# Nanobody variants against a Jeotgalibaca general stress protein 17M-like domain

The target is a general stress protein 17M-like domain-containing protein from Jeotgalibaca.

Target sequence: MKLELIHRSTSIADVMAVVDRLRENGVNKDAIYVITNQATKETIHRNYDLRRQDGSVFSSHRLLANINCILHLQEYESYFNKQPLFDTENNPLTDYQQAIGYGSMVVLVATTH

Starting nanobody, numbered sequentially along the chain: QVQLAETGGGLVQPGGARTLSCAASESIFSFIIMGWYRQAPGKPRELVAEIFDDGNIIYGDSLKGRFTISRDNAANTVNLQMNNLAPEDTALYYCNAERYRNLLLERYWGQGTQVTVSS

Co-folded model of the target and the binder:
């Protein structure tokens, strides 16, 4: 299993747009992961209505419906250390721990060899 | 190859101010993220500030609003204004930049500029 870093953003709406694009291009939801901090993960799980700049509103739960899971950093490390064939020496989040803790969200896509 | 060059380091007294600049060998708008990290001797490298292509900014919490990151389009630089400097701000300051290449996020680093806060 290889994790590819696809996108980094501070905006939940931007992350949702990237995930929607991945889904439209045929990427399986089970291959899509979002890595956040604990507060942002809690916000997404509470199903807040998010207002976009064009005035449209969407549910934050739409993100959850289109990905495998959302993880904070400690969960990310625990989750992927248990996966078969995961390369622990090729961690795409090396040097991003503080940025994620301070509010950068990361979109990863899992690929097979 | 992308090259990043930091300037503006040096010796400063406590309470002083300093502006660091990061010049890029390409347009700064070719990067989706540009930012500053710092590393003091014996400590891990830490995030100071970063600015995204949509204008969103992340600051490290330890800065207490004393630092401001900005873009200077005319100079093609990303600048870090540091105010009310204290000895704990003594570190090697690194510029970094990130962009997509072949659908992957790539990261580039400068060589760093030293800031030393002493009495």
């Amino acid at each position: 299993m290889k994790l590819e870093l696809i996108h980094r953003s501070t905006s939940i709406a931007d992350v949702m747009a990237v995930v929607d694009r991945l889904r439209e291009n045929g990427v399986n939801k089970d291959a899509i992961y979002v890595i956040t901090n604990q507060a942002t993960k809690e916000t997404i799980h509470r199903n807040y209505d998010l207002r976009r700049q064009d005035g449209s509103v969407f549910s934050s739960h739409r993100l959850l419906a289109n990905i495998n899971c959302i993880l904070h950093l400690q969960e990310y490390e625990s989750y992927f250390n248990k996966q078969p064939l995961f390369d622990t020496e090729n961690n795409p989040l090396t040097d991003y721990q503080q940025a994620i803790g301070y509010g950068s969200m990361v979109v990863l896509v899992a690929t097979t060899h | 190859q992308v090259q990043l060059a930091e300037t503006g380091g040096g010796l400063v007294q406590p309470g002083g101010a300093r502006t660091l600049s990061c010049a890029a060998s390409e347009s700064i708008f070719s990067f989706i993220i540009m930012g500053w990290y710092r590393q003091a001797p014996g400590k891990p490298r830490e995030l100071v500030a970063e600015i995204f292509d949509d204008g969103n900014i992340i600051y490290g919490d330890s800065l207490k609003g004393r630092f401001t990151i900005s873009r200077d389009n005319a100079a093609n630089t990303v600048n870090l204004q540091m105010n009310n400097l204290a000895p704990e701000d003594t570190a090697l300051y690194y510029c970094n930049a990130e962009r997509y290449r072949n659908l992957l996020l790539e990261r580039y680093w400068g060589q760093g500029t030293q800031v030393t806060v002493s009495s």

All structures and binding outcomes below are computed predictions, not measurements.

## 1. I58S + L104K

With I58S + L104K, predicted binding goes down relative to the starting design, the initial running best. Originally, CDR2 Ile58 rests against target Thr10, Tyr102 and Ser104, and CDR3 Leu104 against target Glu4. The variant has no reliable pose. Lysine could complement Glu4, but serine gives up much of the nonpolar surface at 58.

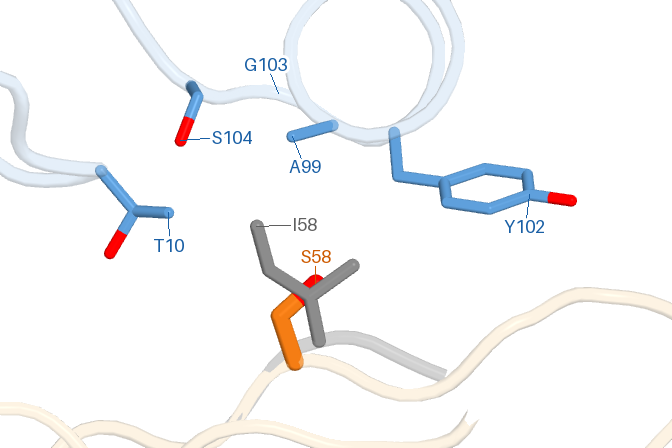
I58S near target Thr10, Tyr102 and Ser104, with the old side chain gray, the new one orange and target residues blue. Each close-up shows one of several predicted models, with close polar atoms joined by dashes; the text goes by what most predictions agree on, which may be fewer bonds.

## 2. I33H + F52P

Due to I33H + F52P, the modelled interaction is undermined. Ile33 in CDR1 originally touches target Arg8, while Phe52 in CDR2 covers target Ser9 and Thr10. The variant cannot be placed with confidence. Proline removes the aromatic face and constrains the backbone, either of which could be costly.

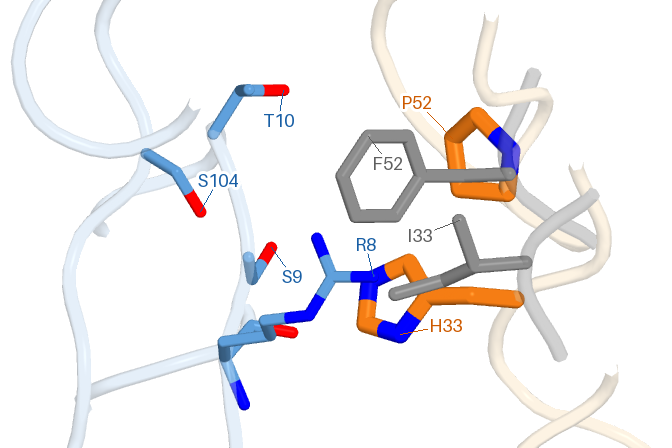
I33H + F52P beside target Arg8, Ser9 and Thr10.

## 3. F52R + E98L

Within the binder, F52R + E98L decreases predicted affinity for the target. CDR3 Glu98 normally forms a salt bridge with target Arg8 and a hydrogen bond with target Tyr96. Leucine can make neither, and arginine at 52 adds positive charge near Arg8. Both are plausible liabilities, although no dependable complex emerges to confirm this.

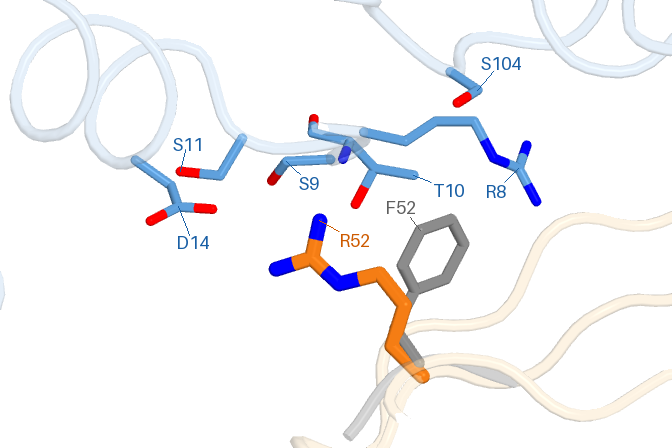
F52R overlaid on the earlier pose, near target Arg8, Ser9 and Thr10.

## 4. E50Y + F52L

Predicted binding strength for E50Y + F52L seems lower than for the running best. CDR2 Glu50 also forms a salt bridge with target Arg8, which neutral tyrosine cannot reproduce. Leucine keeps position 52 hydrophobic but offers no flat ring to target Ser9 and Thr10. The new contacts are unresolved.

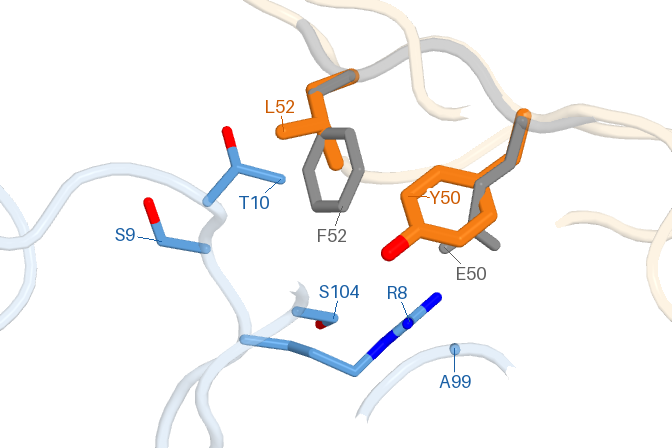
E50Y + F52L superimposed on the earlier pose, by target Arg8, Ser9 and Thr10.

## 5. I33E + E50Y

Engineered into the running best, I33E + E50Y is predicted to loosen binding. The pair removes the acid at 50 and installs one at 33, also beside target Arg8. No credible binding mode results, suggesting that the position of the charge matters or that tyrosine fits poorly.

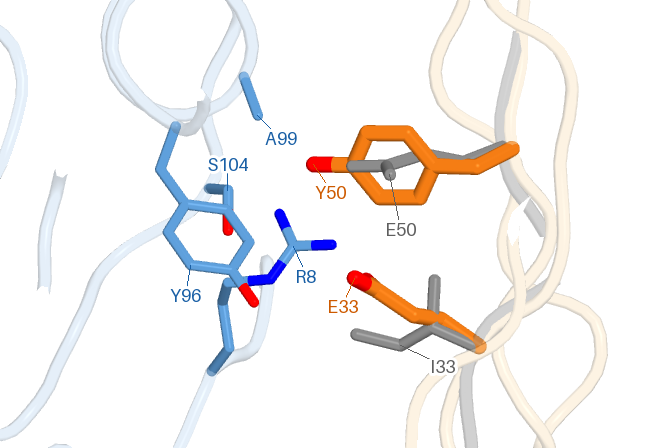
I33E + E50Y on the earlier pose, near target Arg8 and Tyr96.

## 6. I33D + R107L

With I33D + R107L, computed binding falls. Aspartate replaces a nonpolar contact to target Arg8, and leucine replaces CDR3 Arg107, which lies against target Tyr96. The pose becomes uncertain. Extra negative charge near Arg8 is apparently not enough, at least when Arg107 is lost.

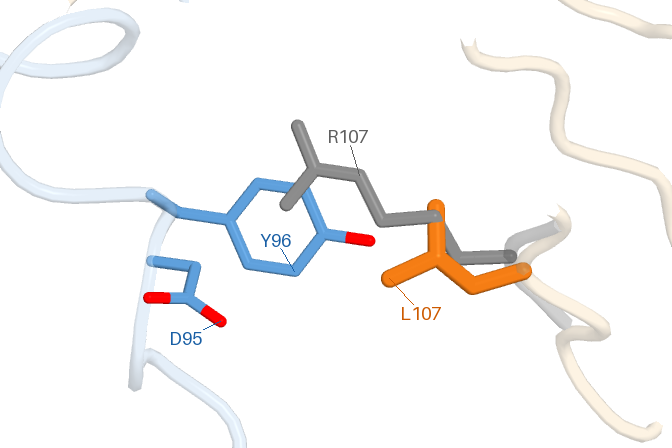
R107L overlaid on the earlier pose, beside target Asp95 and Tyr96.

## 7. Y100W + L104E

Y100W + L104E undermines the predicted interaction. CDR3 Tyr100 contacts target Ile6 and His7 and hydrogen-bonds to the latter. Tryptophan may be too bulky here, while glutamate at 104 would face the like charge of target Glu4. Without a trustworthy structure, both explanations remain inferences.

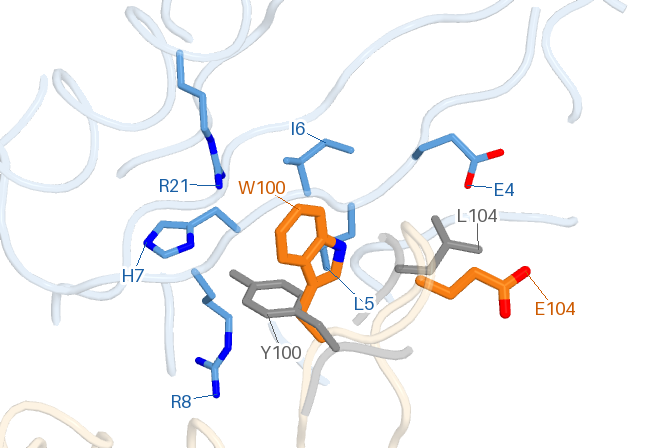
Y100W + L104E on the earlier pose, along target Glu4, Ile6 and His7.

## 8. Y100F + R107K

The Y100F + R107K change decreases the binder's expected affinity. Although both edits are conservative, no well-defined complex is obtained. Phenylalanine cannot keep the side-chain hydrogen bond to target His7, and lysine lacks the flat guanidinium group that arginine can present to target Tyr96.

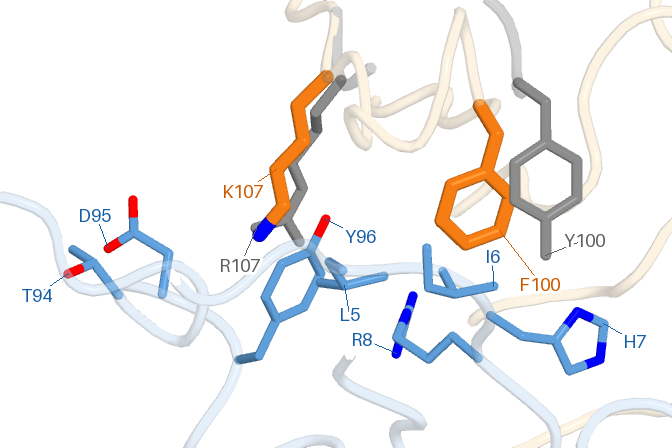
Y100F + R107K superimposed on the earlier pose, near target His7 and Tyr96.

## 9. Y59I + R107I

Modelled binding for Y59I + R107I seems weaker than for the running best. CDR2 Tyr59 only grazes target Tyr102, whereas Arg107 makes a fuller contact with target Tyr96. The variant's placement is unreliable. Losing arginine may again contribute, but an effect of position 59 cannot be excluded.

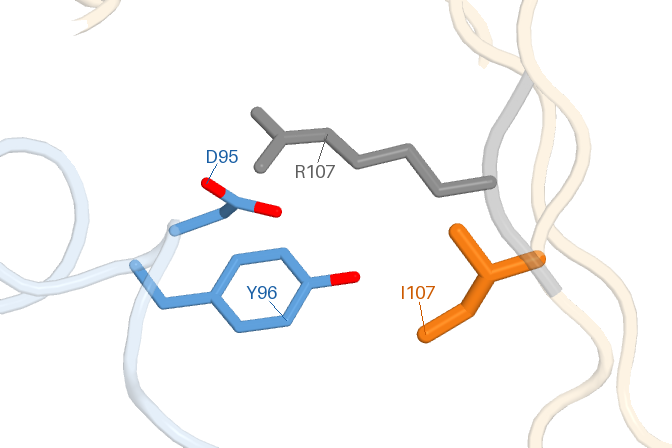
R107I beside target Asp95 and Tyr96.

## 10. I58L + L103Y

Introduced into the running best, I58L + L103Y is predicted to tighten binding greatly. Leu58 retains target Thr10 and Ser104 and trades Tyr102 for Ala99 and Gly103. CDR3 Tyr103, like the leucine before it, only brushes target Ile6. Framework Arg45 gains a backbone hydrogen bond with target Gln98.

Leucine's different branching may fit this patch better, although neither edit is tested alone. Both are carried forward.

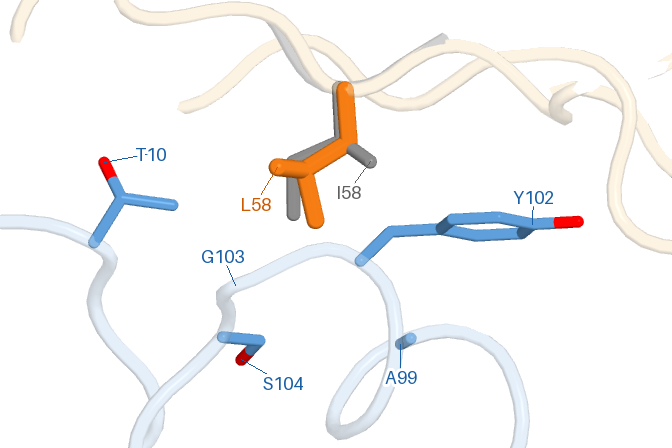
I58L among target Thr10, Ala99, Tyr102, Gly103 and Ser104.

## 11. L58P + Y59N

With L58P + Y59N, predicted binding drops sharply, and no convincing pose remains. Proline probably cannot reach across target Thr10, Ala99, Gly103 and Ser104 as leucine does, and it may distort the binder's backbone. Asparagine removes the ring that skims target Tyr102.

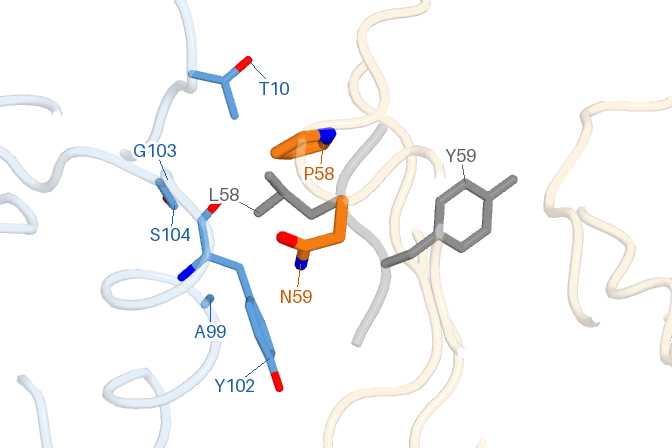
L58P + Y59N on the earlier pose, near target Thr10, Ala99 and Tyr102.

## 12. F52N + L104Y

Due to F52N + L104Y, the computed interaction is severely undermined. In the running best, Phe52 spans target Arg8, Ser9 and Thr10, a stretch that small, polar asparagine is unlikely to cover. Tyrosine also adds bulk where Leu104 meets target Glu4. The variant's own contacts cannot be assigned.

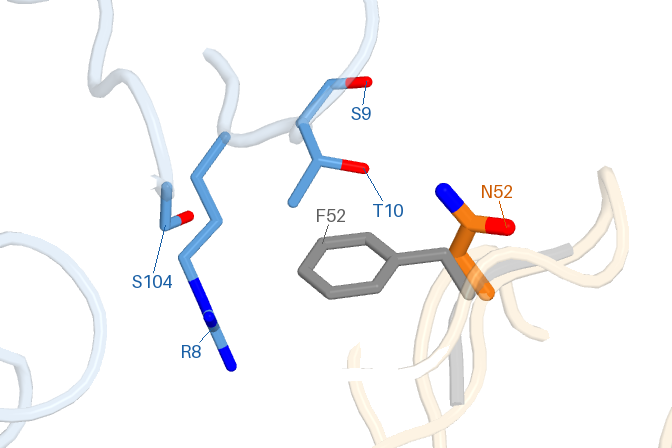
F52N beside target Arg8, Ser9 and Thr10.

## 13. L58F + Y103W

Within the binder, L58F + Y103W greatly decreases predicted affinity. Both side chains grow, and the docking becomes indeterminate. Position 103 has little contact with the target, so crowding by Phe58 around target Ala99 and Gly103 is the more obvious, though unproven, explanation.

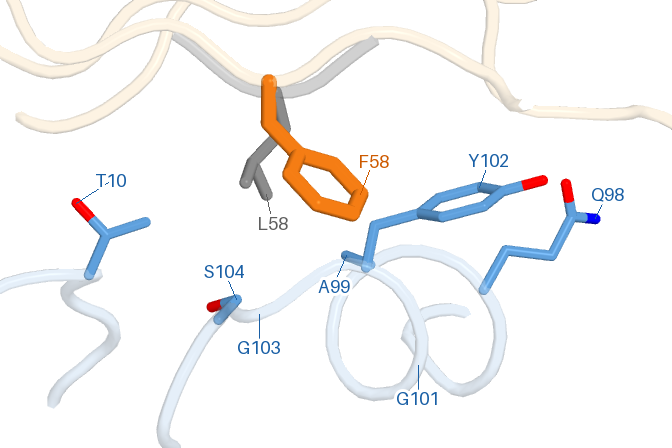
L58F overlaid on the earlier pose, near target Thr10, Ala99 and Gly103.

## 14. I32V + Y100H

Predicted binding strength for I32V + Y100H seems higher than for the running best. His100 preserves tyrosine's contact and hydrogen bond with target His7 and adds a hydrogen bond to the backbone of target Ile6. Binder Leu105 now also touches His7. In CDR1, Ile32 is marginally in contact with target Arg8, while Val32 has no stable partner.

A compact ring with polar nitrogens may suit this target strand, consistent with the earlier results for tryptophan and phenylalanine. Both edits are kept.

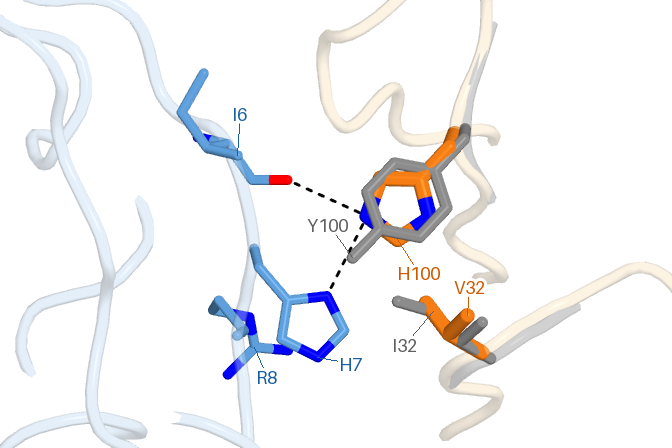
I32V + Y100H beside target Ile6, His7 and Arg8.

## 15. F52W + N56K

In the running best, F52W + N56K is predicted to loosen binding substantially. Trp52 keeps target Ser9 and Thr10 and reaches Arg8, and CDR2 Lys56 preserves asparagine's hydrogen bond to target Thr10.

Elsewhere, binder Tyr37 and Arg45 engage target Asp95, and Leu58 touches target Ala99. However, Arg45 loses its bond to target Gln98, and framework Leu47 leaves target Ala99 and Tyr102. The larger side chains may shift the binder against the target helix; their own contacts do not explain the decline.

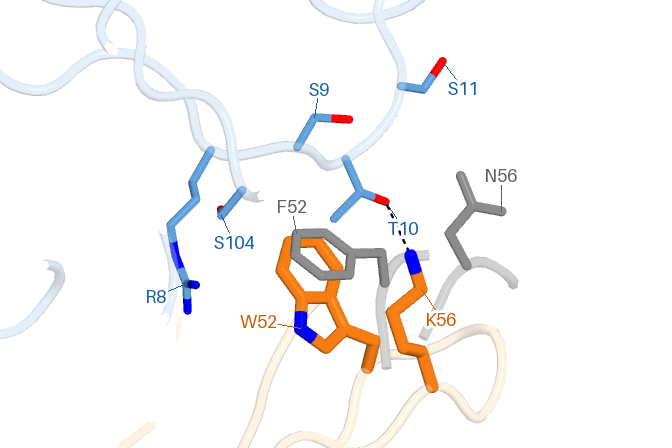
F52W + N56K near target Arg8, Ser9 and Thr10.

## 16. N56L + Y59F

With N56L + Y59F, modelled binding goes down markedly. Leu56 touches target Thr10 but cannot keep the hydrogen bond, while Phe59 remains peripheral to target Tyr102. Binder Phe52, Leu58 and Arg45 lose target Ser9, Ser104 and Gln98, respectively. New contacts from binder Tyr37 and Arg45 to target Asp95, and from binder Asp61 to Tyr102, apparently do not compensate.

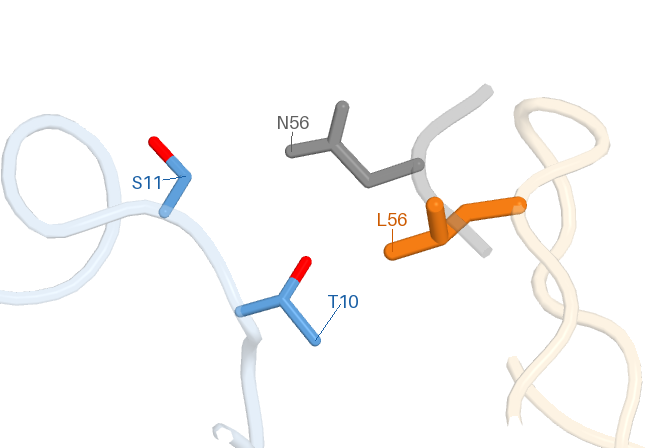
N56L beside target Thr10 and Ser11.

## 17. E50Y + L105H

E50Y + L105H strongly undermines the predicted interaction, leaving no secure pose. Tyrosine again removes a salt bridge to target Arg8. CDR3 Leu105 normally pairs backbone to backbone with target Leu5 and nestles against Leu5, His7 and Arg8, a setting that may suit polar histidine poorly.

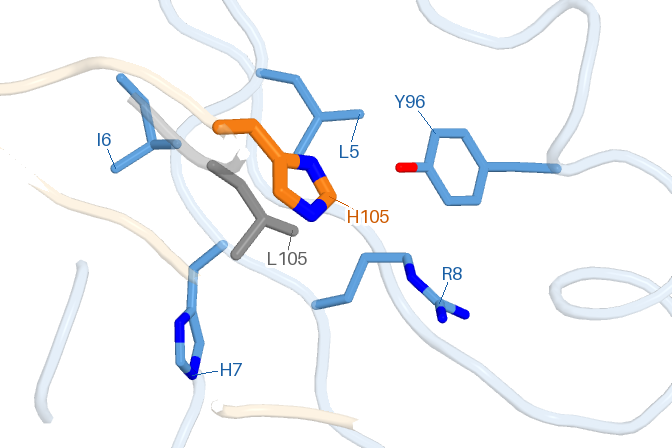
L105H on the earlier pose, along target Leu5, His7 and Arg8.

## 18. I33S + E98D

The I33S + E98D change increases the binder's predicted affinity. Ser33 replaces a nonpolar contact to target Arg8 with a hydrogen bond. Asp98 retains glutamate's salt bridge to Arg8 and its contact and hydrogen bond with target Tyr96. Binder Val32 now meets target His7, Tyr37 bonds to the backbone of target Asp95, and Leu58 regains target Ala99.

The shorter side chains may let the surfaces settle closer while satisfying Arg8. Both edits are carried forward.

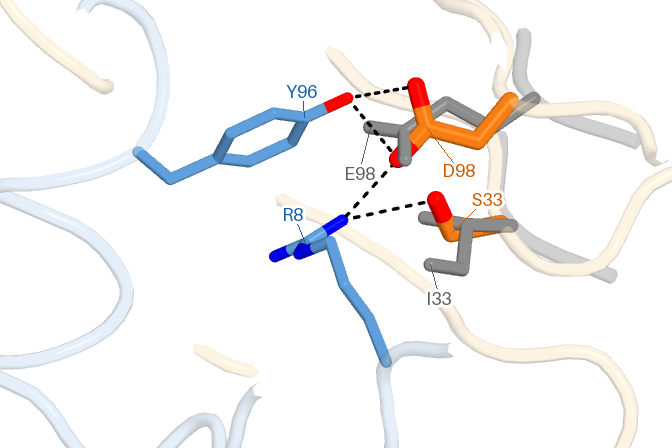
I33S + E98D beside target Arg8 and Tyr96.

## 19. S33Y + R107L

Expected binding strength for S33Y + R107L seems lower than for the running best. Tyr33 keeps a hydrogen bond to target Arg8 and also leans against it. Leu107 removes a like charge near Arg8 and touches target Asp95, but gives up arginine's bond to the Asp95 backbone and its contact with target Tyr96.

Binder Leu105 gains target Ile6, but Asp98 loses its salt bridge, and Tyr37 and Leu58 lose target Asp95 and Tyr102, respectively. These losses probably outweigh the relief of charge repulsion, and the edits are not kept.

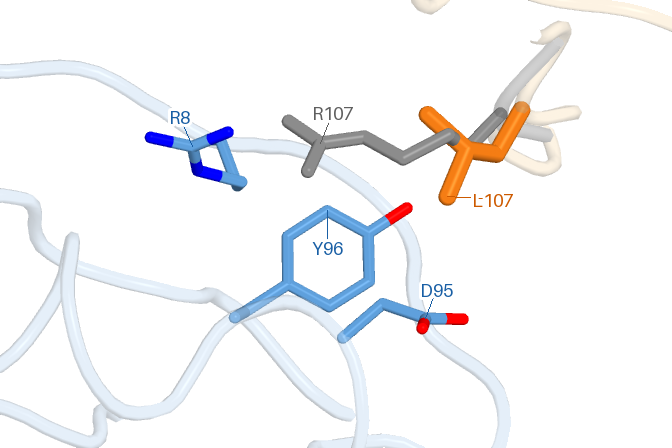
R107L near target Arg8, Asp95 and Tyr96.

## Final design and target preferences

The best design is variant 18, carrying I32V + I33S + I58L + E98D + Y100H + L103Y. It has a confidently modelled interface and is predicted to bind far better than the starting design.

Final sequence: QVQLAETGGGLVQPGGARTLSCAASESIFSFVSMGWYRQAPGKPRELVAEIFDDGNILYGDSLKGRFTISRDNAANTVNLQMNNLAPEDTALYYCNADRHRNYLLERYWGQGTQVTVSS

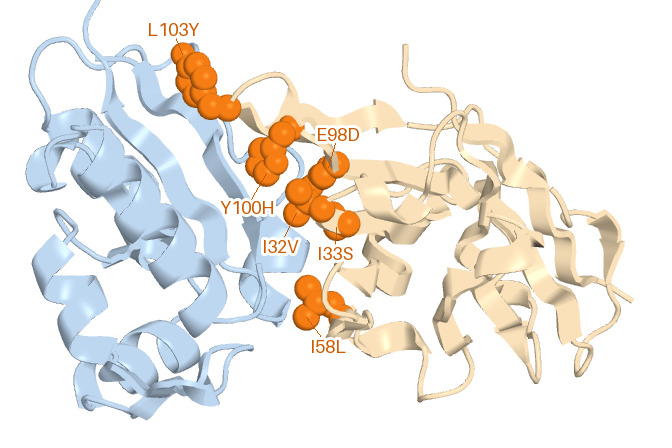
The final complex, with the target pale blue, the binder pale orange and side chains that differ from the start as orange spheres.

Because every variant pairs edits, preferences at single positions are inferred. The predictions favor surrounding target Arg8 with acids at binder positions 50 and 98 and a small hydroxyl side chain at 33. Along the target strand, they favor histidine at 100 and leucines at 104 and 105. Around target Thr10, they favor phenylalanine at 52, asparagine at 56 and leucine at 58. Binder Arg107 supports the contact with target Asp95 and Tyr96, while framework Tyr37, Arg45, Leu47 and Asp61 hold the stretch from target Asp95 to Tyr102.

The predictions disfavor variants that remove either acid, replace Phe52 or Arg107, or put proline, serine or phenylalanine at 58. Overall, this target appears to prefer compact, well-placed side chains to added bulk.